Client: The target is a bacterial TY-Chap central domain-containing protein.

Target sequence: MGLSPCVSSRLEPDGMLPLFASPEQRVRARIAQCLHEMVDIDTVLMEDDNYRLIRGSAVLYLSIAPWGAREVLVRCTSYVVVGATIDAELMAFLLESNSRVTFGAFSVDEDQDILFEYALIATHANKYELKEAIKAVAKAVDDYDNKIINRWGGETSYKVLFGVDAD

Starting minibinder: RRSERQRIIDAFAARARERLRRRGYDAAKSFVAIFLIASEDGRELYAIMAFPPGRRRPIVFLGYADTLELEEAR

Predicted starting complex, target first:
């Protein structure tokens, strides 16, 4: 019964189902297109229709969610270093590093993990803006993970997740 | 341990890859994206976007979570 074409066509002017009617659906479709077009990225679709992305040594989490009544938030997060010694010198380094990155910011969470996160209202973002957001987070991870580990210890989230270093 | 939603997503992906294989695409190298697009009368409808290698436009399927049968969208 729910397989009737007539039921689906009642939502469309000429009997065609609108594939992506809501802003969230359109952003999700655009992100799927972006991920397909990006080279050197591995993707895993997660339980809540979000993604885990692997680009080089960077492990990123991409989430898509409603923002208010009509907008869509895209957030890209990475755990840059896990298990570093969080002292005043490292905190100052992260603050200084934030003044140098163009998009996103480092932070330290309640588990003492060092994060990098970039979020944007993506309702009308084009594919370039979405790809650049993902690349910005990946670049920040790649640029800083070893700098932090070499001075304050810890491990990359890639090593924590897979048990080996990235190639 | 997978949730019920993850099991549904995995099943849709496998069925989409089978449909790609039947068309002669390299299903193992194809990207597949899946997300919920409607939830009505206790039924969940998903979109399954399949991108074979070298193809810019996706092949899009629709499927209800309770049957897992794919129908190609136009």
């Amino acid at each position: 019964m729910g397989l009737s074409p007539c039921v689906s066509s009642r939502l469309e002017p000429d009997g065609m189902l609108p594939l992506f009617a809501s802003p969230e659906q359109r952003v999700r479709a655009r992100i799927a297109q972006c991920l397909h077009e990006m080279v050197d990225i591995d993707t895993v679709l997660m339980e809540d229709d979000n993604y885990r992305l692997i680009r080089g040594s960077a492990v990123l989490y991409l989430s898509i969610a409603p923002w208010g009544a009509r907008e869509v938030l895209v957030r890209c997060t990475s755990y840059v270093v896990v298990g570093a010694t969080i002292d005043a010198e490292l905190m100052a380094f992260l603050l200084e590093s934030n003044s140098r990155v163009t998009f996103g910011a480092f932070s330290v969470d309640e588990d003492q993990d060092i994060l990098f996160e970039y979020a944007l209202i993506a309702t009308h973002a084009n594919k370039y803006e979405l790809k650049e957001a993902i690349k910005a987070v990946a670049k920040a991870v790649d640029d800083y993970d070893n700098k932090i580990i070499n001075r304050w210890g810890g491990e990359t989230s890639y090593k924590v997740l897979f048990g080996v270093d990235a190639d | 341990r997978r949730s019920e939603r993850q099991r549904i997503i995995d099943a849709f992906a496998a069925r989409a890859r089978e449909r790609l294989r039947r068309r002669g695409y390299d299903a193992a190298k194809s990207f597949v994206a899946i997300f919920l697009i409607a939830s009505e009368d206790g039924r969940e409808l998903y979109a399954i976007m399949a991108f074979p290698p070298g193809r810019r436009r996706p092949i899009v399927f629709l499927g209800y979570a309770d049957t897992l049968e794919l129908e190609e969208a136009r």

Consultant: Every structure here is computed, and each outcome comes from comparing predicted interfaces rather than from measurement.

Client: The first round is M49H+P52A. Binder strand residue M49 rests against target F20 and A29, while loop residue P52 grazes target H36. Do we lose predicted affinity?

Consultant: Yes, it falls sharply against the starting design, our reference. The model cannot place this binder reliably. Polar histidine may suit that greasy patch poorly, or losing proline may loosen the loop; the pair doesn't tell us which.

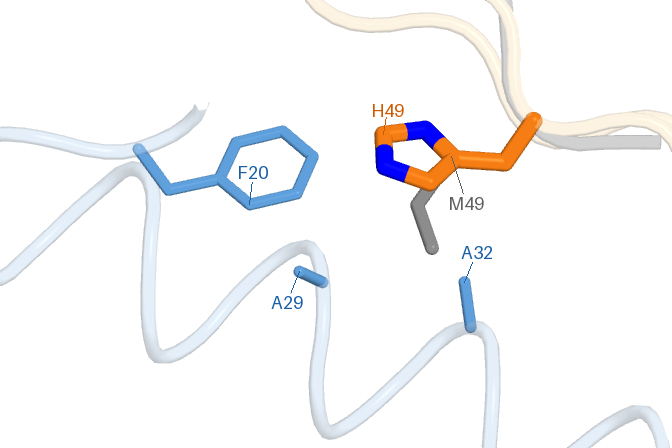
M49H beside target F20, A29 and A32, with the old side chain in gray, the new one in orange and target residues in blue. Each close-up shows one of several predicted models, with close polar atoms joined by dashes; the discussion ignores those that don't recur across predictions.

Client: Next is I37L+R43H. Binder I37 lies against target Q25 and hydrogen-bonds to it through the backbone; binder R43 has no lasting contact. Is predicted binding increased, decreased or unchanged?

Consultant: Increased, so this becomes the reference. L37 keeps both interactions and also reaches target L19 and F20, while binder F31 picks up target Y51. H43 makes no lasting contact either. Leucine's different branching may fit the hydrophobic surface better, though neither mutation is tested alone.

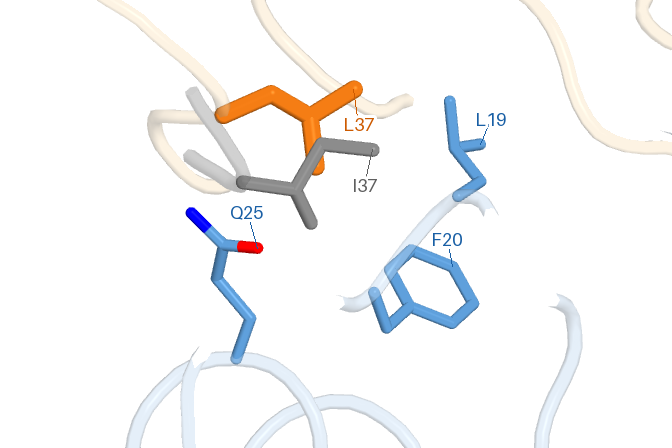
I37L with target L19, F20 and Q25.

Client: Take F51D+Y64K, both on binder strands. F51 sits against target A32, Q33 and H36; Y64 has no consistent partner. Is modelled binding diminished?

Consultant: Yes, greatly, and no dependable binding arrangement emerges. Replacing an aromatic ring with a charge that is costly to bury is the likelier cause, but Y64K could contribute.

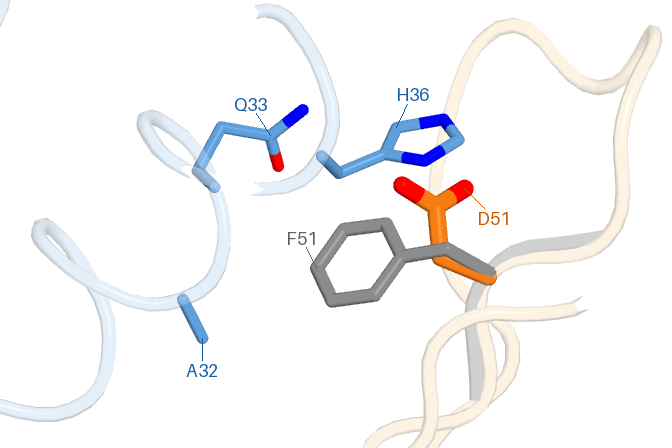
F51D with target A32, Q33 and H36.

Client: In the binder's first strand, I34 only brushes target L45 and D49. Would you class I34V as affinity-enhancing, affinity-reducing or neutral in the predictions?

Consultant: Affinity-enhancing, by a large margin, and it joins the reference. V34 just skims target M46, and binder A47 loses target F20, so the contacts don't explain the gain. Perhaps having one less carbon lets the strand settle better.

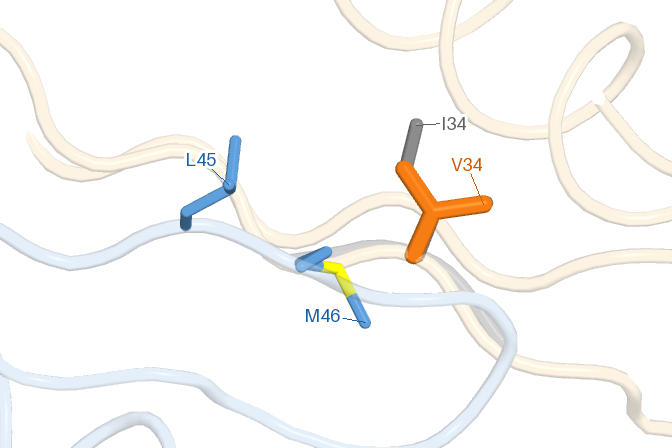
I34V with target L45 and M46.

Client: On that same strand, F31 nestles among target A32, L35, H36, V44 and Y51. With F31L, is the binder expected to become less sticky?

Consultant: Yes, less sticky, so the reference stands. L31 holds target A32, L35 and H36 and adds T43, but gives up V44 and Y51. Leucine is still hydrophobic, but its shorter reach seems to carry a cost in this particular design.

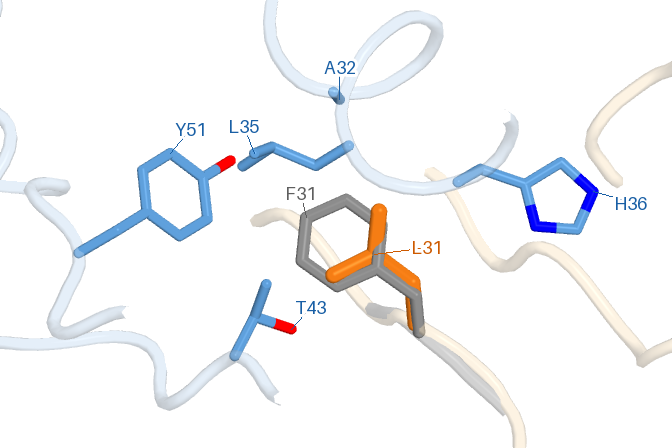
F31L with target A32, L35, H36, T43 and Y51.

Client: Would F51A, removing the binder's ring from target A32, Q33 and H36, be a predicted gain or loss?

Consultant: A large loss, with no trustworthy model of the complex. This single mutation shows that F51 matters even when no charge is introduced. A methyl group probably leaves too much of the target helix uncovered.

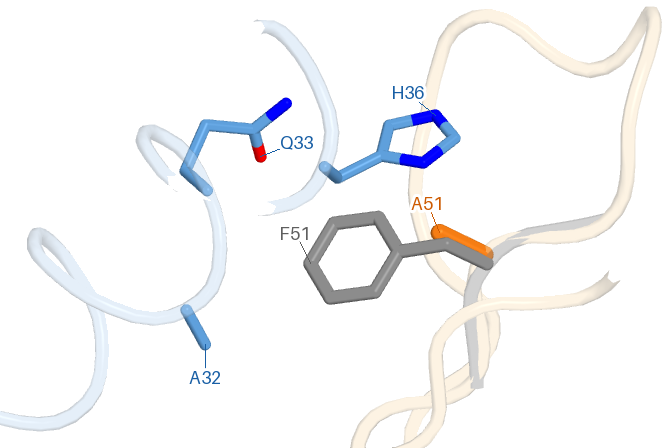
F51A with target A32, Q33 and H36.

Client: F31V+F51M changes both binder rings that meet target A32 and H36, with F31 also reaching target L35, V44 and Y51, and F51 reaching Q33. Does predicted affinity drop?

Consultant: Yes, steeply, and the binder's placement becomes uncertain. Both replacements are hydrophobic, which suggests that size and shape matter too. I can't divide the blame between them.

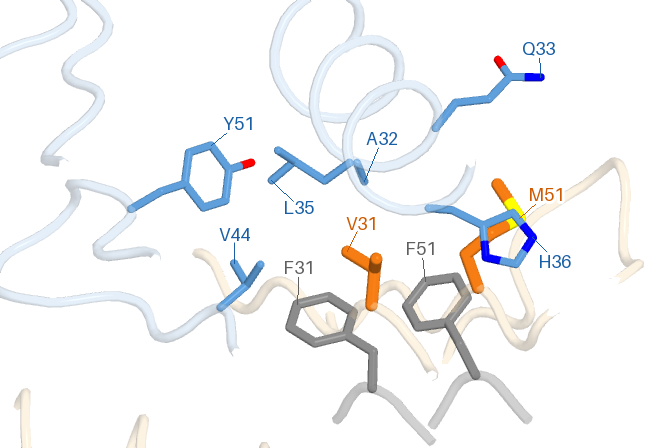
F31V+F51M with target A32, Q33, L35, H36, V44 and Y51.

Client: Now F31W+L62F. Binder F31 occupies that site between the target helix and V44 and Y51, while L62, on the third strand, scarcely meets target L19. How would you classify the effect on computed binding?

Consultant: Greatly decreased, with no convincing docked structure. Tryptophan may overfill the site, or the added ring at 62 may crowd its neighbours.

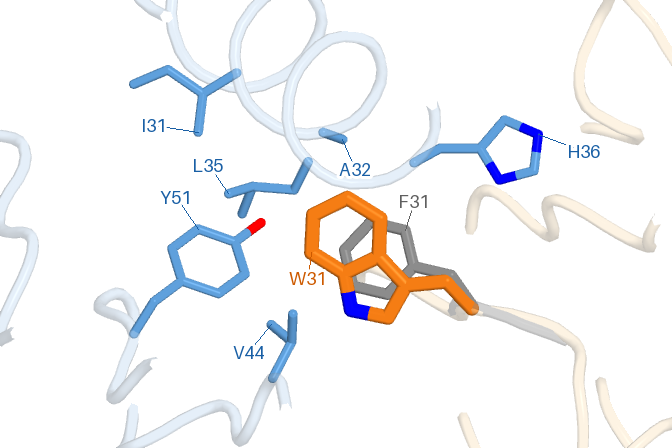
F31W with target I31, A32, L35, H36, V44 and Y51.

Client: Binder F35, in the first strand, lies across target F20, Q25, R28 and A29. Is predicted binding diminished in the F35D variant?

Consultant: Yes, severely; the model finds no settled fit. Aspartate might seem a partner for target R28, but the ring probably serves to cover nonpolar surface, including the carbon stretches of glutamine and arginine. A short, charged side chain cannot do that.

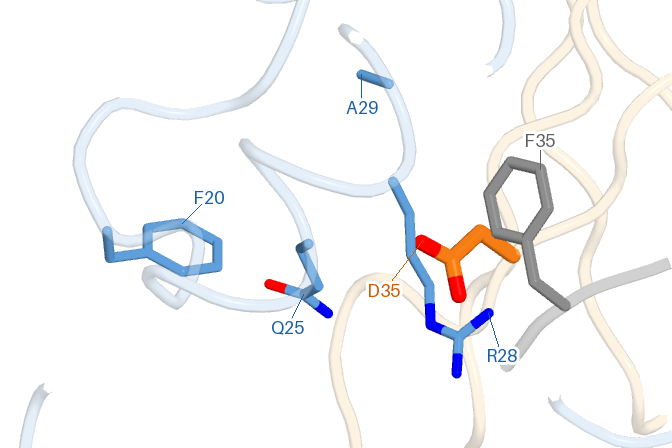
F35D with target F20, Q25, R28 and A29.

Client: Q6, in the binder's helix, hydrogen-bonds to the backbone of target M46 and D48, bonds to D48 through its own backbone too, and leans on E47. Is Q6K predicted to be enhancing, reducing or neutral?

Consultant: Strongly affinity-reducing. K6 still touches target E47, but the hydrogen bonds are gone. Glutamine's amide can both donate and accept them, whereas lysine's amine only donates. That precise pairing appears to be worth more than a positive charge near acidic residues.

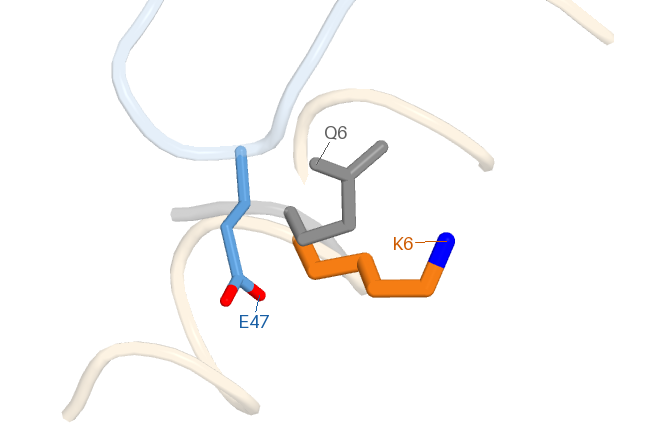
Q6K with target E47.

Client: Consider F31Y+A73R. Binder F31 contacts target A32, L35, H36, V44 and Y51, and A73, in the tail, is in faint contact with target L19. Does the modelled binder become less sticky?

Consultant: Yes, far less, and its position on the target is unresolved. Tyrosine's hydroxyl may lack room or a partner in that site, although the bulky, charged arginine could also be responsible.

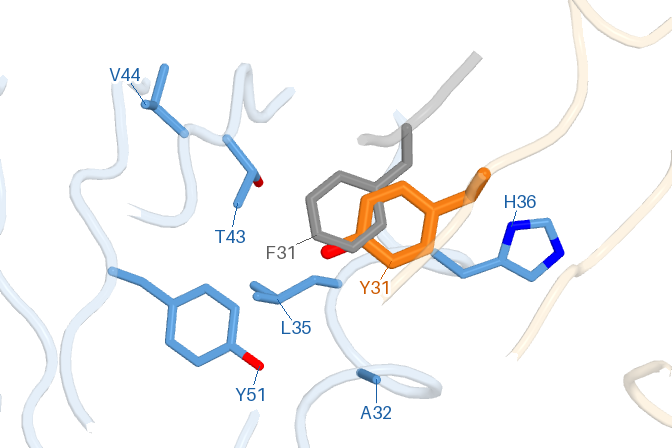
F31Y with target A32, L35, H36, T43, V44 and Y51.

Client: In F35Y+F51T, the binder residues being replaced cover target F20, Q25, R28 and A29, and target A32, Q33 and H36, respectively. Is that a gain or a loss for predicted binding?

Consultant: A heavy loss, leaving no credible bound structure. Given the F51A result, small threonine could be enough to explain it, so tyrosine at 35 remains an open question.

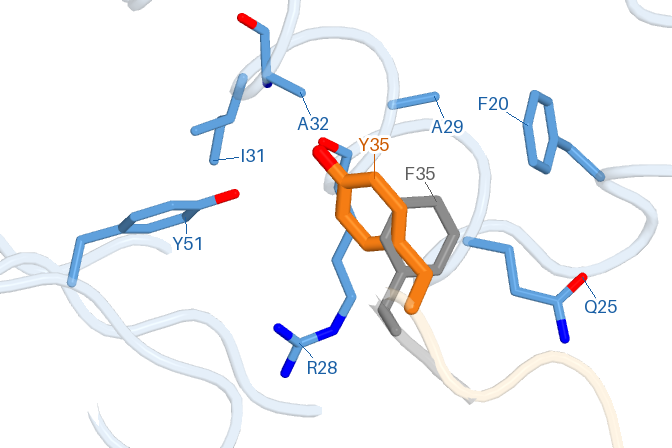
F35Y with target F20, Q25, R28, A29, I31, A32 and Y51.

Client: Then L36W+R55E. Binder strand residue L36 hardly reaches target Q25, and loop residue R55 makes a backbone hydrogen bond to target H36. Do we lose affinity in the model?

Consultant: No, we gain it, and both mutations enter the reference. W36 forms a backbone hydrogen bond to target Q25, and E55 keeps the one to H36, which needs no particular side chain. Binder F35 gains target L17, L37 gains P18, and E40 bonds to S4. Meanwhile, binder F35 and M49 leave target F20, and L37 leaves L19. The strand may be seated more favorably, but neither mutation can take the credit alone.

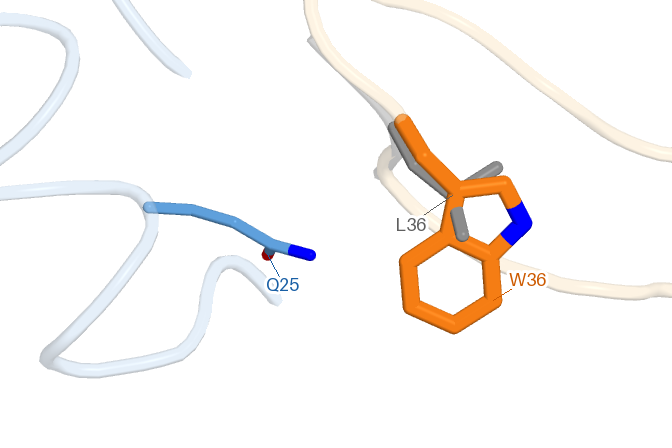
L36W with target Q25.

Client: What about F31L+E71R? Binder F31 still meets target A32, L35, H36, V44 and Y51. E71, in the tail, rests on target L3 and hydrogen-bonds to its backbone. Is predicted binding increased, decreased or unchanged?

Consultant: Decreased. L31 trades target V44 and Y51 for T43, and R71 finds no stable partner. The binder shifts: its F35 and M49 return to target F20, while the recent contacts with target L17, P18 and S4 vanish. Arginine cannot accept a hydrogen bond as glutamate does, which may release the tail.

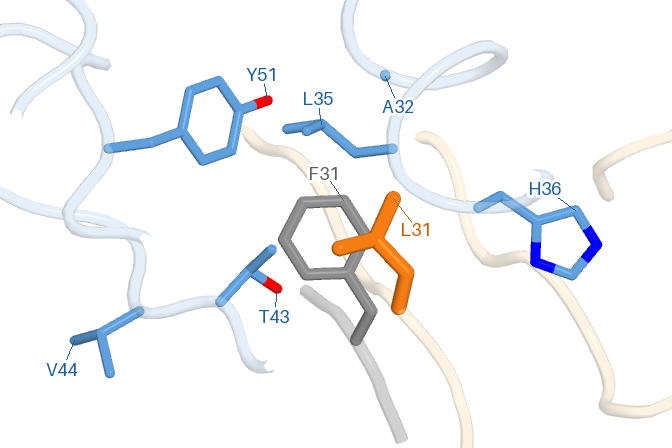
F31L with target A32, L35, H36, T43, V44 and Y51.

Client: And F31L alone on this reference, replacing the ring among those same target residues? Is computed binding diminished?

Consultant: No, it is about the same, and the reference stays. L31 retains target A32, L35 and H36 without V44 or Y51. Leucine's cost therefore seems to depend on the rest of the binder. This also points to E71R, alone or in combination, as the source of the previous loss.

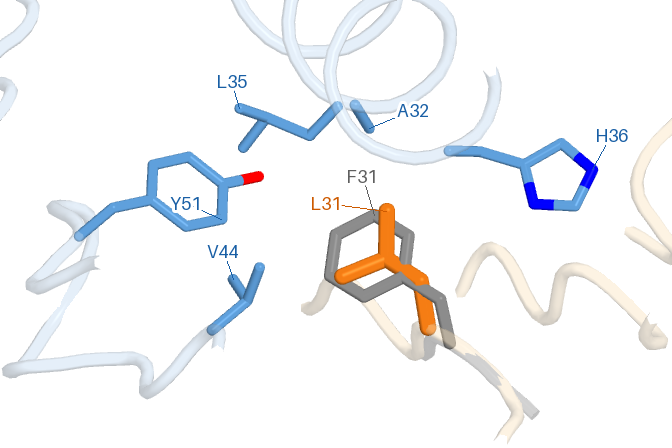
F31L with target A32, L35, H36, V44 and Y51.

Client: Which design is best overall?

Consultant: The one carrying I34V+L36W+I37L+R43H+R55E. It is predicted to bind far better than the start, with a confidently modelled interface.

Its sequence is: RRSERQRIIDAFAARARERLRRRGYDAAKSFVAVFWLASEDGHELYAIMAFPPGERRPIVFLGYADTLELEEAR

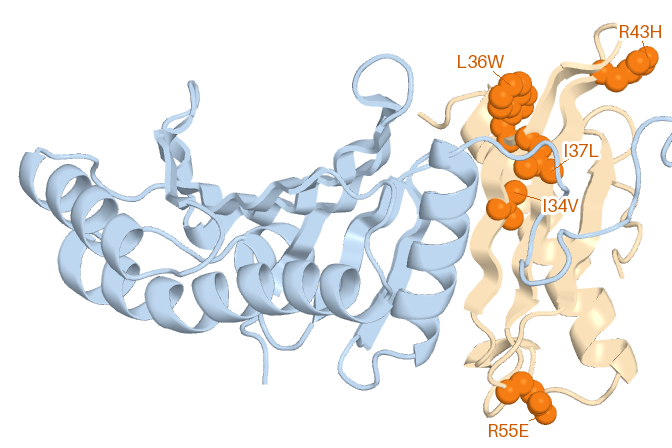
The final complex, with the target in pale blue, the binder in pale orange and side chains that differ from the start as orange spheres.

Client: So what does this target want from a binder?

Consultant: The predictions favor a hydrophobic sheet face against the target helix running through Q25 to H36. Phenylalanines at binder positions 35 and 51 appear central, with methionine at 49 covering target M16 and A29. Position 31 does best overall with phenylalanine, though leucine is tolerated in the final design. Valine is favored at 34. So are tryptophan at 36 and leucine at 37, both backbone-bonded to target Q25, although they arrived alongside E55 and H43, respectively.

Around that core, the predictions favor hydrogen bonds to the target's backbone: binder Q6 to M46 and D48, and probably binder E71 to L3. They argue against aspartate at 35, a small side chain at 51, and lysine at 6, despite the acidic surroundings. On evidence from paired mutations only, they also discourage histidine at 49, arginine at 71, and valine, tyrosine or tryptophan at 31.